# Fitting a nanobody to a charged helical surface

A helical surface that mixes charged and nonpolar side chains poses a chemical problem: a binder must cover greasy patches without stripping water from charges it cannot pair. The target here was a phage-associated transcriptional activator from Companilactobacillus, or possibly one domain of it, and the binder was a nanobody. All structures and effects on binding were computed, and none was measured in an experiment.

Target: MGVASIELSKRKLGYLEELYSDYTDIDHLIAIRRDEIDHPWREKDTNTGGGRSSHVSRPQEEIVIKRENDIRLQWLLKLQKAGDKAVEQFTDEQQRMYELKYLSNDYYDWDIVGDIMGYSRATIYRKRYKFLELLGKQIGYC

Starting nanobody: QVQLVESGGGLVQVGGSLRLSCVVSGSTFDNQLVGWYRQAPGKRREMVADIRDESDIDYAGSVKGRFTISRDNAKKTSYLQMNNVKPEDTGVYYCRLINGLIYWGQGTQVTVSS

Here is the predicted structure of the unmutated complex.
Amino acid sequence: MGVASIELSKRKLGYLEELYSDYTDIDHLIAIRRDEIDHPWREKDTNTGGGRSSHVSRPQEEIVIKRENDIRLQWLLKLQKAGDKAVEQFTDEQQRMYELKYLSNDYYDWDIVGDIMGYSRATIYRKRYKFLELLGKQIGYC
Amino acid sequence: QVQLVESGGGLVQVGGSLRLSCVVSGSTFDNQLVGWYRQAPGKRREMVADIRDESDIDYAGSVKGRFTISRDNAKKTSYLQMNNVKPEDTGVYYCRLINGLIYWGQGTQVTVSS
Repeated sequence: MGVASIELSKRKLGYLEELYSDYTDIDHLIAIRRDEIDHPWREKDTNTGGGRSSHVSRPQEEIVIKRENDIRLQWLLKLQKAGDKAVEQFTDEQQRMYELKYLSNDYYDWDIVGDIMGYSRATIYRKRYKFLELLGKQIGYC
Repeated sequence: QVQLVESGGGLVQVGGSLRLSCVVSGSTFDNQLVGWYRQAPGKRREMVADIRDESDIDYAGSVKGRFTISRDNAKKTSYLQMNNVKPEDTGVYYCRLINGLIYWGQGTQVTVSS
């Protein structure tokens, strides 16, 4: 029939909430990491030896290679793409849940999000599961 | 408040060219996925092109090789260069931005006439 669903554990659900939180700041996190890669003067200052310099300087090619090889930056870029794909799949309801939970400065827990949206506790937690599942599918958790 | 303003639509003859622009305000525009969608009368809105950066560009098969998406981050602007247009390219073209939410422009009409 169809592909069997992989059920999300409580720990994975908690991590997906953290990933949605990171996604709200993803542009900033990417920019910071790129700047760290592009300006590595601190690492060079700790080198007390006379380091061998290249006879041919190609700083732009070196920066591109360092960015492509940076595990942290590559993860952030993957999270950004996964979050964008989750957002593309939001229903109007899920978009409102995202706005209340992650884009407001009020740090609402899910019970309060449910109260605002007119849902019982059981209902909002069932909807929370589906909301987190959208991101989970994009990163291979389910 | 995030706003997307399209311009550059109009009448164009088959085989001609047209350039659409989308100016974004009220949002960051360095790493955000920006793209163009179109809707012909009686059809669903469909993706035309998306761009994040020069290494991450996607086109619908029907426009590949004819349309080129680009962006100018300093001007917070995305461009869609439409070349060798066909009658099936007629429709309303919408700019789309993803920045935690999906944002749409008002649309600009493109009409391809023979």

Numbering runs sequentially along each chain, and residues belong to the nanobody unless assigned to the target. Each mutant was built on and compared with the reference, the best design up to that point. The first reference was the starting nanobody, which had no reliably modelled placement on the target.

## L33I

L33I, in CDR1, was predicted to diminish binding. Isoleucine moves the side-chain branch closer to the backbone, but neither version docked convincingly, so no contact explained the difference.

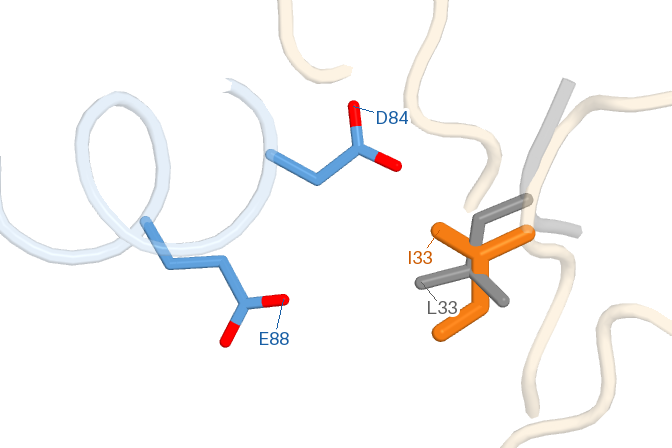
L33I is shown with target D84 and E88, with the old side chain gray, the new one orange and target residues blue. Only one of the repeated predictions is pictured each time, with dashes for its possible hydrogen bonds; the discussion ignores those that don't recur across predictions.

## L33F, I98V and G100E

With L33F in CDR1 and I98V and G100E in CDR3, the modelled interaction got weaker. The mutant added an aromatic ring, trimmed a hydrophobic side chain and introduced an acid. Its placement stayed uncertain, and the three effects could not be separated.

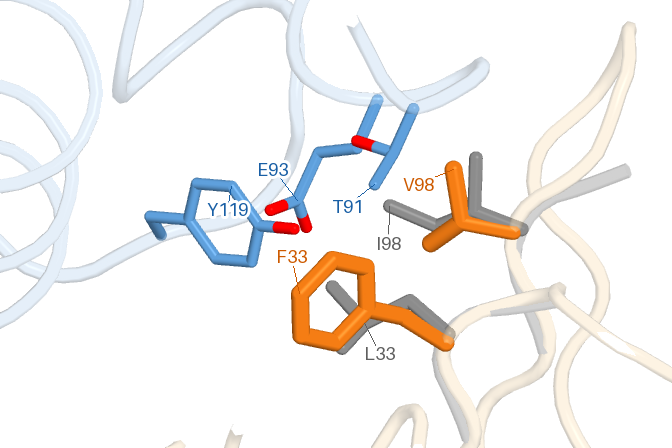
I98V and L33F are shown with target T91, E93 and Y119, the old binder laid onto the new pose.

## R52A

R52A was computed to be unfavorable. Alanine removed a long, positive side chain from CDR2, though without a dependable pose no lost partner could be identified.

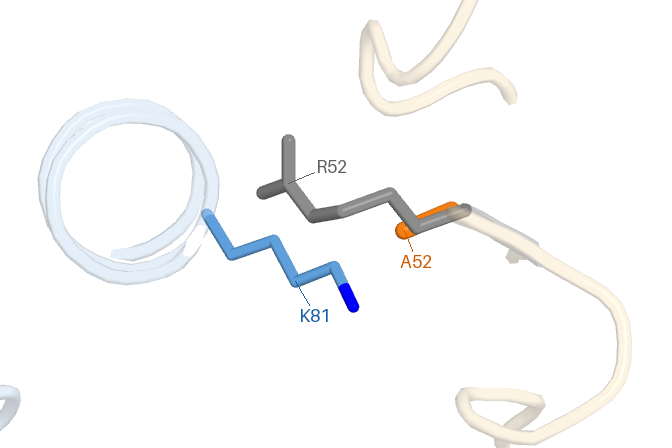
R52A is shown with target K81, the old binder laid onto the new pose.

## R96Y, G100D and I102V

Together, R96Y, G100D and I102V were predicted to diminish binding. CDR3 became more negative and lost a little aliphatic bulk, while the binding mode remained unresolved.

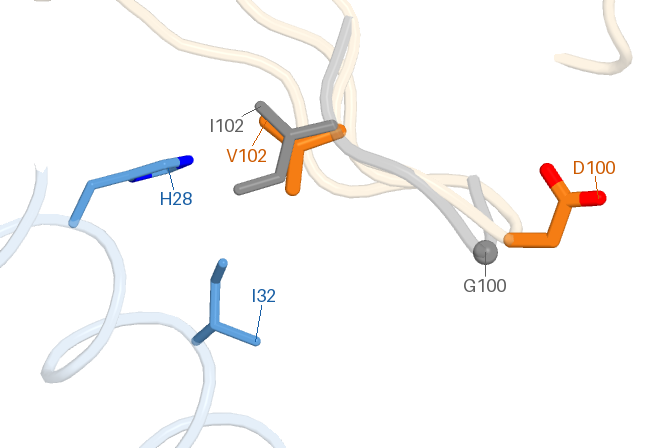
I102V and G100D are shown with target H28 and I32, the old binder laid onto the new pose.

## T28L, I98V and N99D

The modelled interaction weakened with T28L, I98V and N99D. CDR1 traded a hydroxyl for a greasier side chain, and CDR3 lost a methyl group and gained an acid. There were again no trustworthy contacts to interpret.

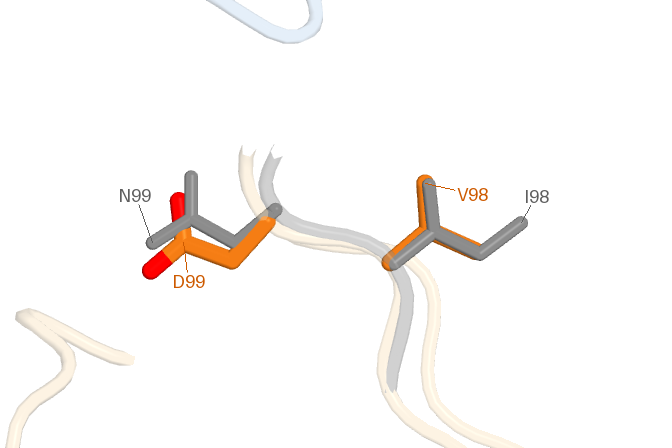
I98V and N99D are shown with the old binder laid onto the new pose and no target residue close enough to draw.

## R96F

R96F was computed to be unfavorable. Replacing this CDR3 charge with a nonpolar ring left the nanobody without a settled position.

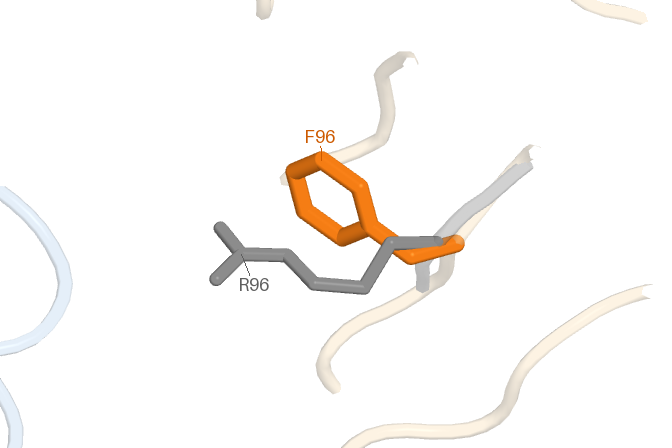
R96F is shown with the old binder laid onto the new pose and no target residue close enough to draw.

## R96Q

R96Q was predicted to diminish binding. Glutamine can form hydrogen bonds but, like phenylalanine, is uncharged. This suggested that the charge at position 96 mattered, although the pose was too uncertain to show why. The starting nanobody remained the reference.

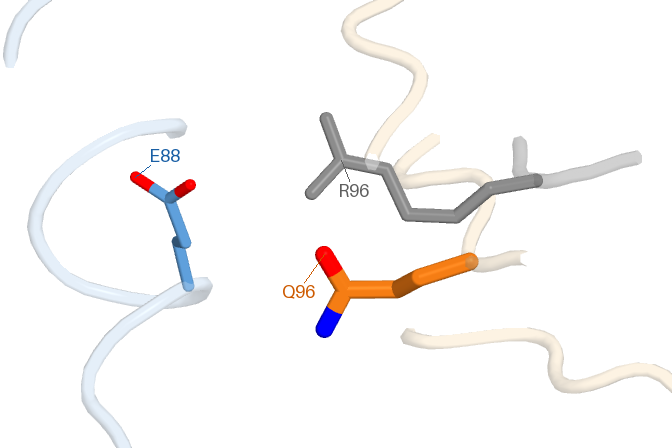
R96Q is shown with target E88.

## Q32K

Q32K was predicted to boost binding greatly. Where the glutamine version had no defined placement, this mutant docked confidently, with K32 in CDR1 forming a salt bridge to target D27. Lysine supplies the positive charge that glutamine lacks, and the pairing plausibly anchored the loop.

In this pose, R52 formed a salt bridge with target D84, and R96 formed one with target E88. Three nanobody bases thus met three target acids. Q32K was carried forward as the reference.

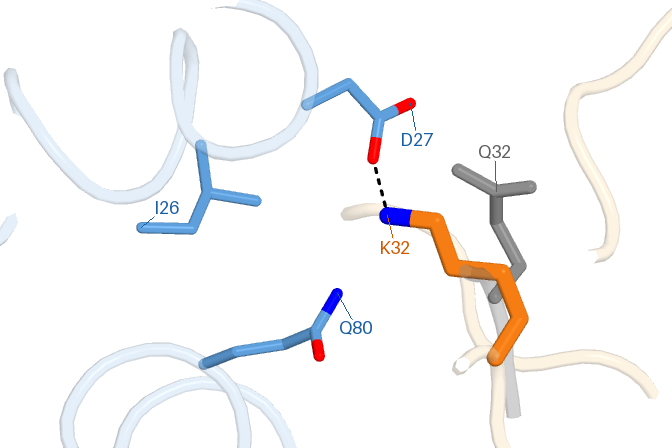
Q32K is shown with target I26, D27 and Q80.

## R52H, I98Y and G100I

The combination of R52H, I98Y and G100I made the modelled interaction much weaker. In the reference, R52 lay against target K81 and paired with target D84, I98 rested on target D84 and E88, and G100 grazed target Y23, V87 and Y98.

The mutant no longer docked reliably. A shorter, mostly neutral histidine may have failed to keep the salt bridge, or the added CDR3 bulk may have crowded the interface.

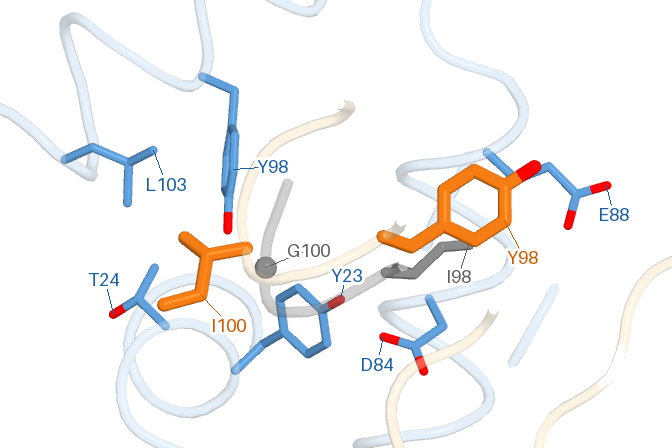
I98Y and G100I are shown with target Y23, T24, D84, E88, Y98 and L103.

## L33I

L33I, now alongside K32, was computed to be strongly unfavorable. L33 had made only glancing contact with target D84 and E88, yet the mutant lost the defined pose. Such light contacts did not explain the result. Leucine's shape may have helped support the loop next to K32.

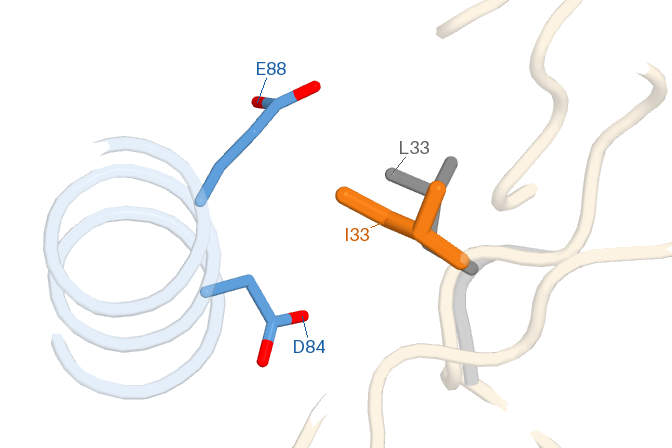
L33I is shown with target D84 and E88.

## T28Y, R52W and R96K

T28Y, R52W and R96K were together predicted to diminish binding sharply. T28 had touched and hydrogen-bonded to target D27, while the two arginines had paired with target D84 and E88. No credible placement survived.

Tyrosine is much larger than threonine, tryptophan cannot form a salt bridge, and lysine keeps arginine's charge with less reach. Any of these changes could have contributed.

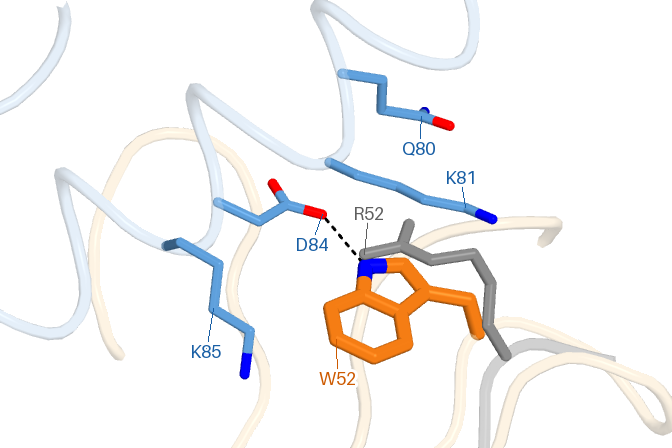
R52W is shown with target Q80, K81, D84 and K85.

## L33N

With L33N, the modelled interaction became far weaker. Asparagine still brushed target D84 but no longer reached target E88, while R52 gained packing and a hydrogen bond with target Q80. These modest changes did not account for the large penalty, which may again have reflected the loss of leucine's support for CDR1.

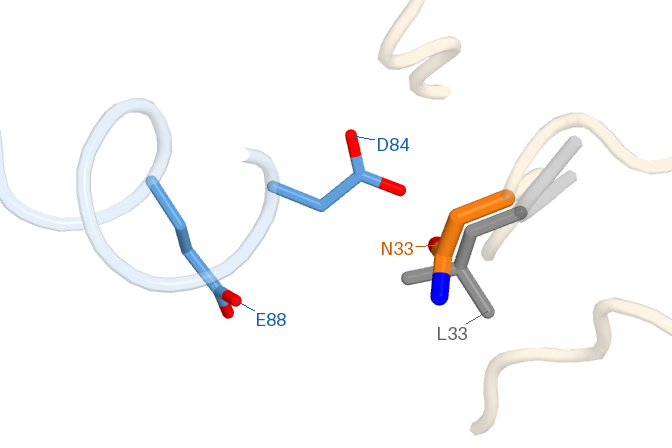
L33N is shown with target D84 and E88.

## D30E, G100L and I102K

D30E, G100L and I102K were jointly predicted to boost binding. Position 30 made no lasting target contact with either acid. Where G100 had only skimmed the surface, L100 packed against target Y23 and T24, a good setting for a nonpolar side chain. I102 had rested on target V87, whereas K102 covered target V87 and E88 and hydrogen-bonded to the backbone of target E88 and F90.

Elsewhere, Y37 gained a hydrogen bond to target E88, R52 settled against target Q80, and I98 reached target V87. T28 lost its hydrogen bond to target D27. No single edit could be credited, and all three entered the new reference.

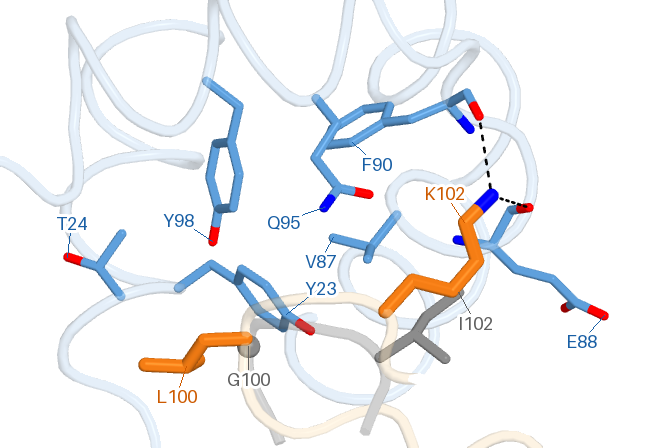
I102K and G100L are shown with target Y23, T24, V87, E88, F90, Q95 and Y98.

## L33E

L33E was computed to be highly unfavorable. Leucine had lightly touched target D84, and with glutamate the docking became uncertain. Repulsion from the nearby target acids was plausible, but neutral isoleucine and asparagine had also fared badly. A need for leucine's particular shape and nonpolar character would fit all three.

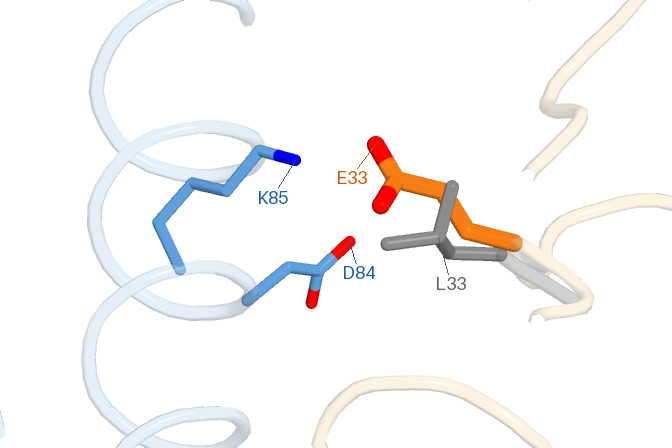
L33E is shown with target D84 and K85, the mutant laid onto the earlier design's pose.

## K102L

K102L made the modelled interaction stronger. Leucine kept the packing on target V87 and E88 but gave up lysine's hydrogen bonds to the target backbone. R96 gained packing against target E88, while the Y37 hydrogen bond to that residue and the I98 contact with target V87 disappeared.

Those hydrogen bonds were evidently dispensable. Leucine may have covered the same surface without the cost of pulling a charge partly out of water. This mutant became the reference.

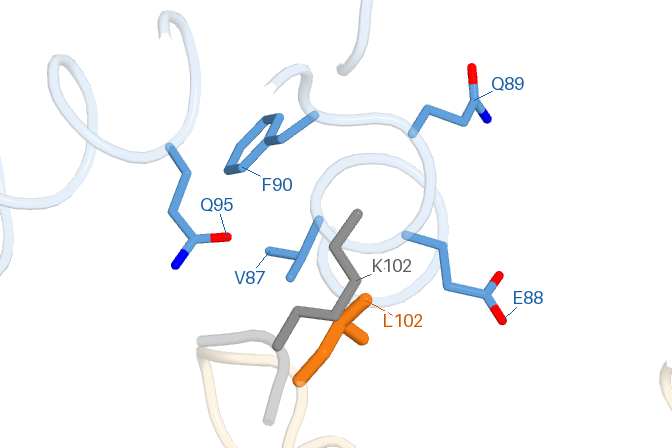
K102L is shown with target V87, E88, Q89, F90 and Q95.

## K32R

K32R was predicted to diminish binding severely. Arginine preserved the salt bridge to target D27, but the nanobody shifted. R96 lost its packing and salt bridge with target E88, and L100 left target Y23.

New contacts did not compensate: L33 packed against target D84, D50 against target E88, and D58 paired with target K85. The longer, broader arginine apparently satisfied its own partner at the expense of the CDR3 fit.

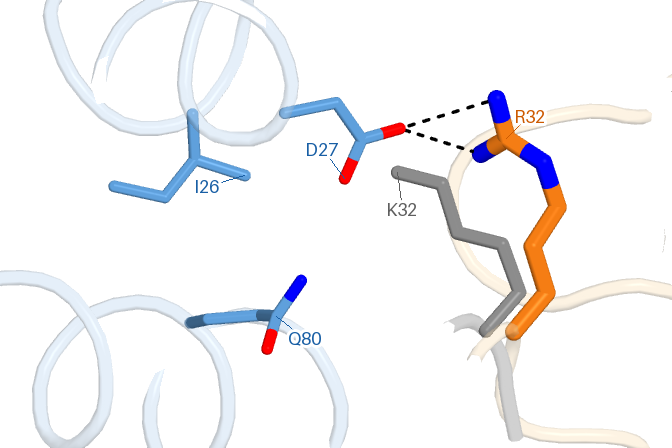
K32R is shown with target I26, D27 and Q80.

## K32Q, L100G and L102I

K32Q, L100G and L102I together were computed to be very unfavorable. K32 had paired with target D27, and L102 had covered target V87 and E88. L100 had packed on target Y23 and T24, with a backbone hydrogen bond to target Y98.

The mutant had no dependable pose. It differed from the starting nanobody only by D30E, so that edit alone was not enough to establish the modelled interface.

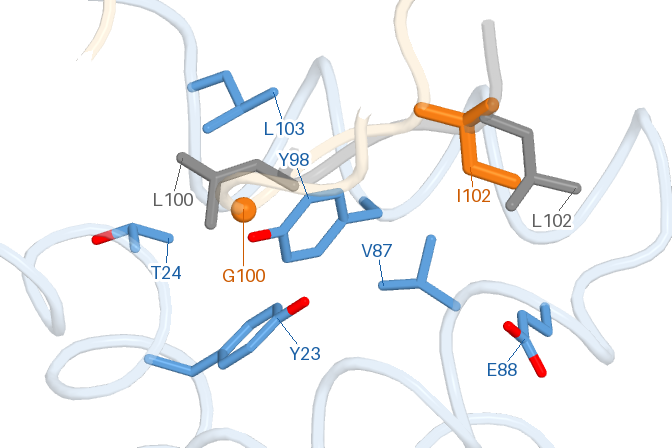
L100G and L102I are shown with target Y23, T24, V87, E88, Y98 and L103.

## What the target wants from a binder

The best design was the K102L mutant, which differed from the start by D30E, Q32K, G100L and I102L. It had a confidently modelled interface and was predicted to bind far more strongly than the starting nanobody.

Final nanobody: QVQLVESGGGLVQVGGSLRLSCVVSGSTFENKLVGWYRQAPGKRREMVADIRDESDIDYAGSVKGRFTISRDNAKKTSYLQMNNVKPEDTGVYYCRLINLLLYWGQGTQVTVSS

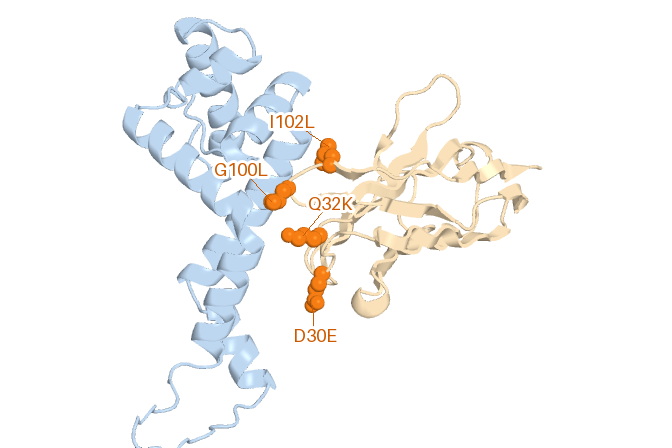
The whole final complex is shown with the target pale blue, the binder pale orange and side chains that differ from the start as orange spheres.

The predictions favored well-placed complementary charges: K32 against target D27, R52 against target D84, R96 against target E88, and D56 against target K81. The clearest evidence was at position 32, where lysine outperformed both glutamine and arginine. D50 remained close to target E88, a like-charge pairing that no mutant tested.

They also favored aliphatic side chains in CDR3, with I98 on target D84 and E88, L100 on target Y23 and T24, L101 on target Q95, Y98 and L103, and L102 on target V87 and E88. Of these, only the preference for leucine over lysine at position 102 was shown by a single edit.

The predictions argued against removing the arginines at 52 and 96, replacing L33 despite its sparse contacts, or assuming that another side chain of the same charge would preserve the fit at position 32.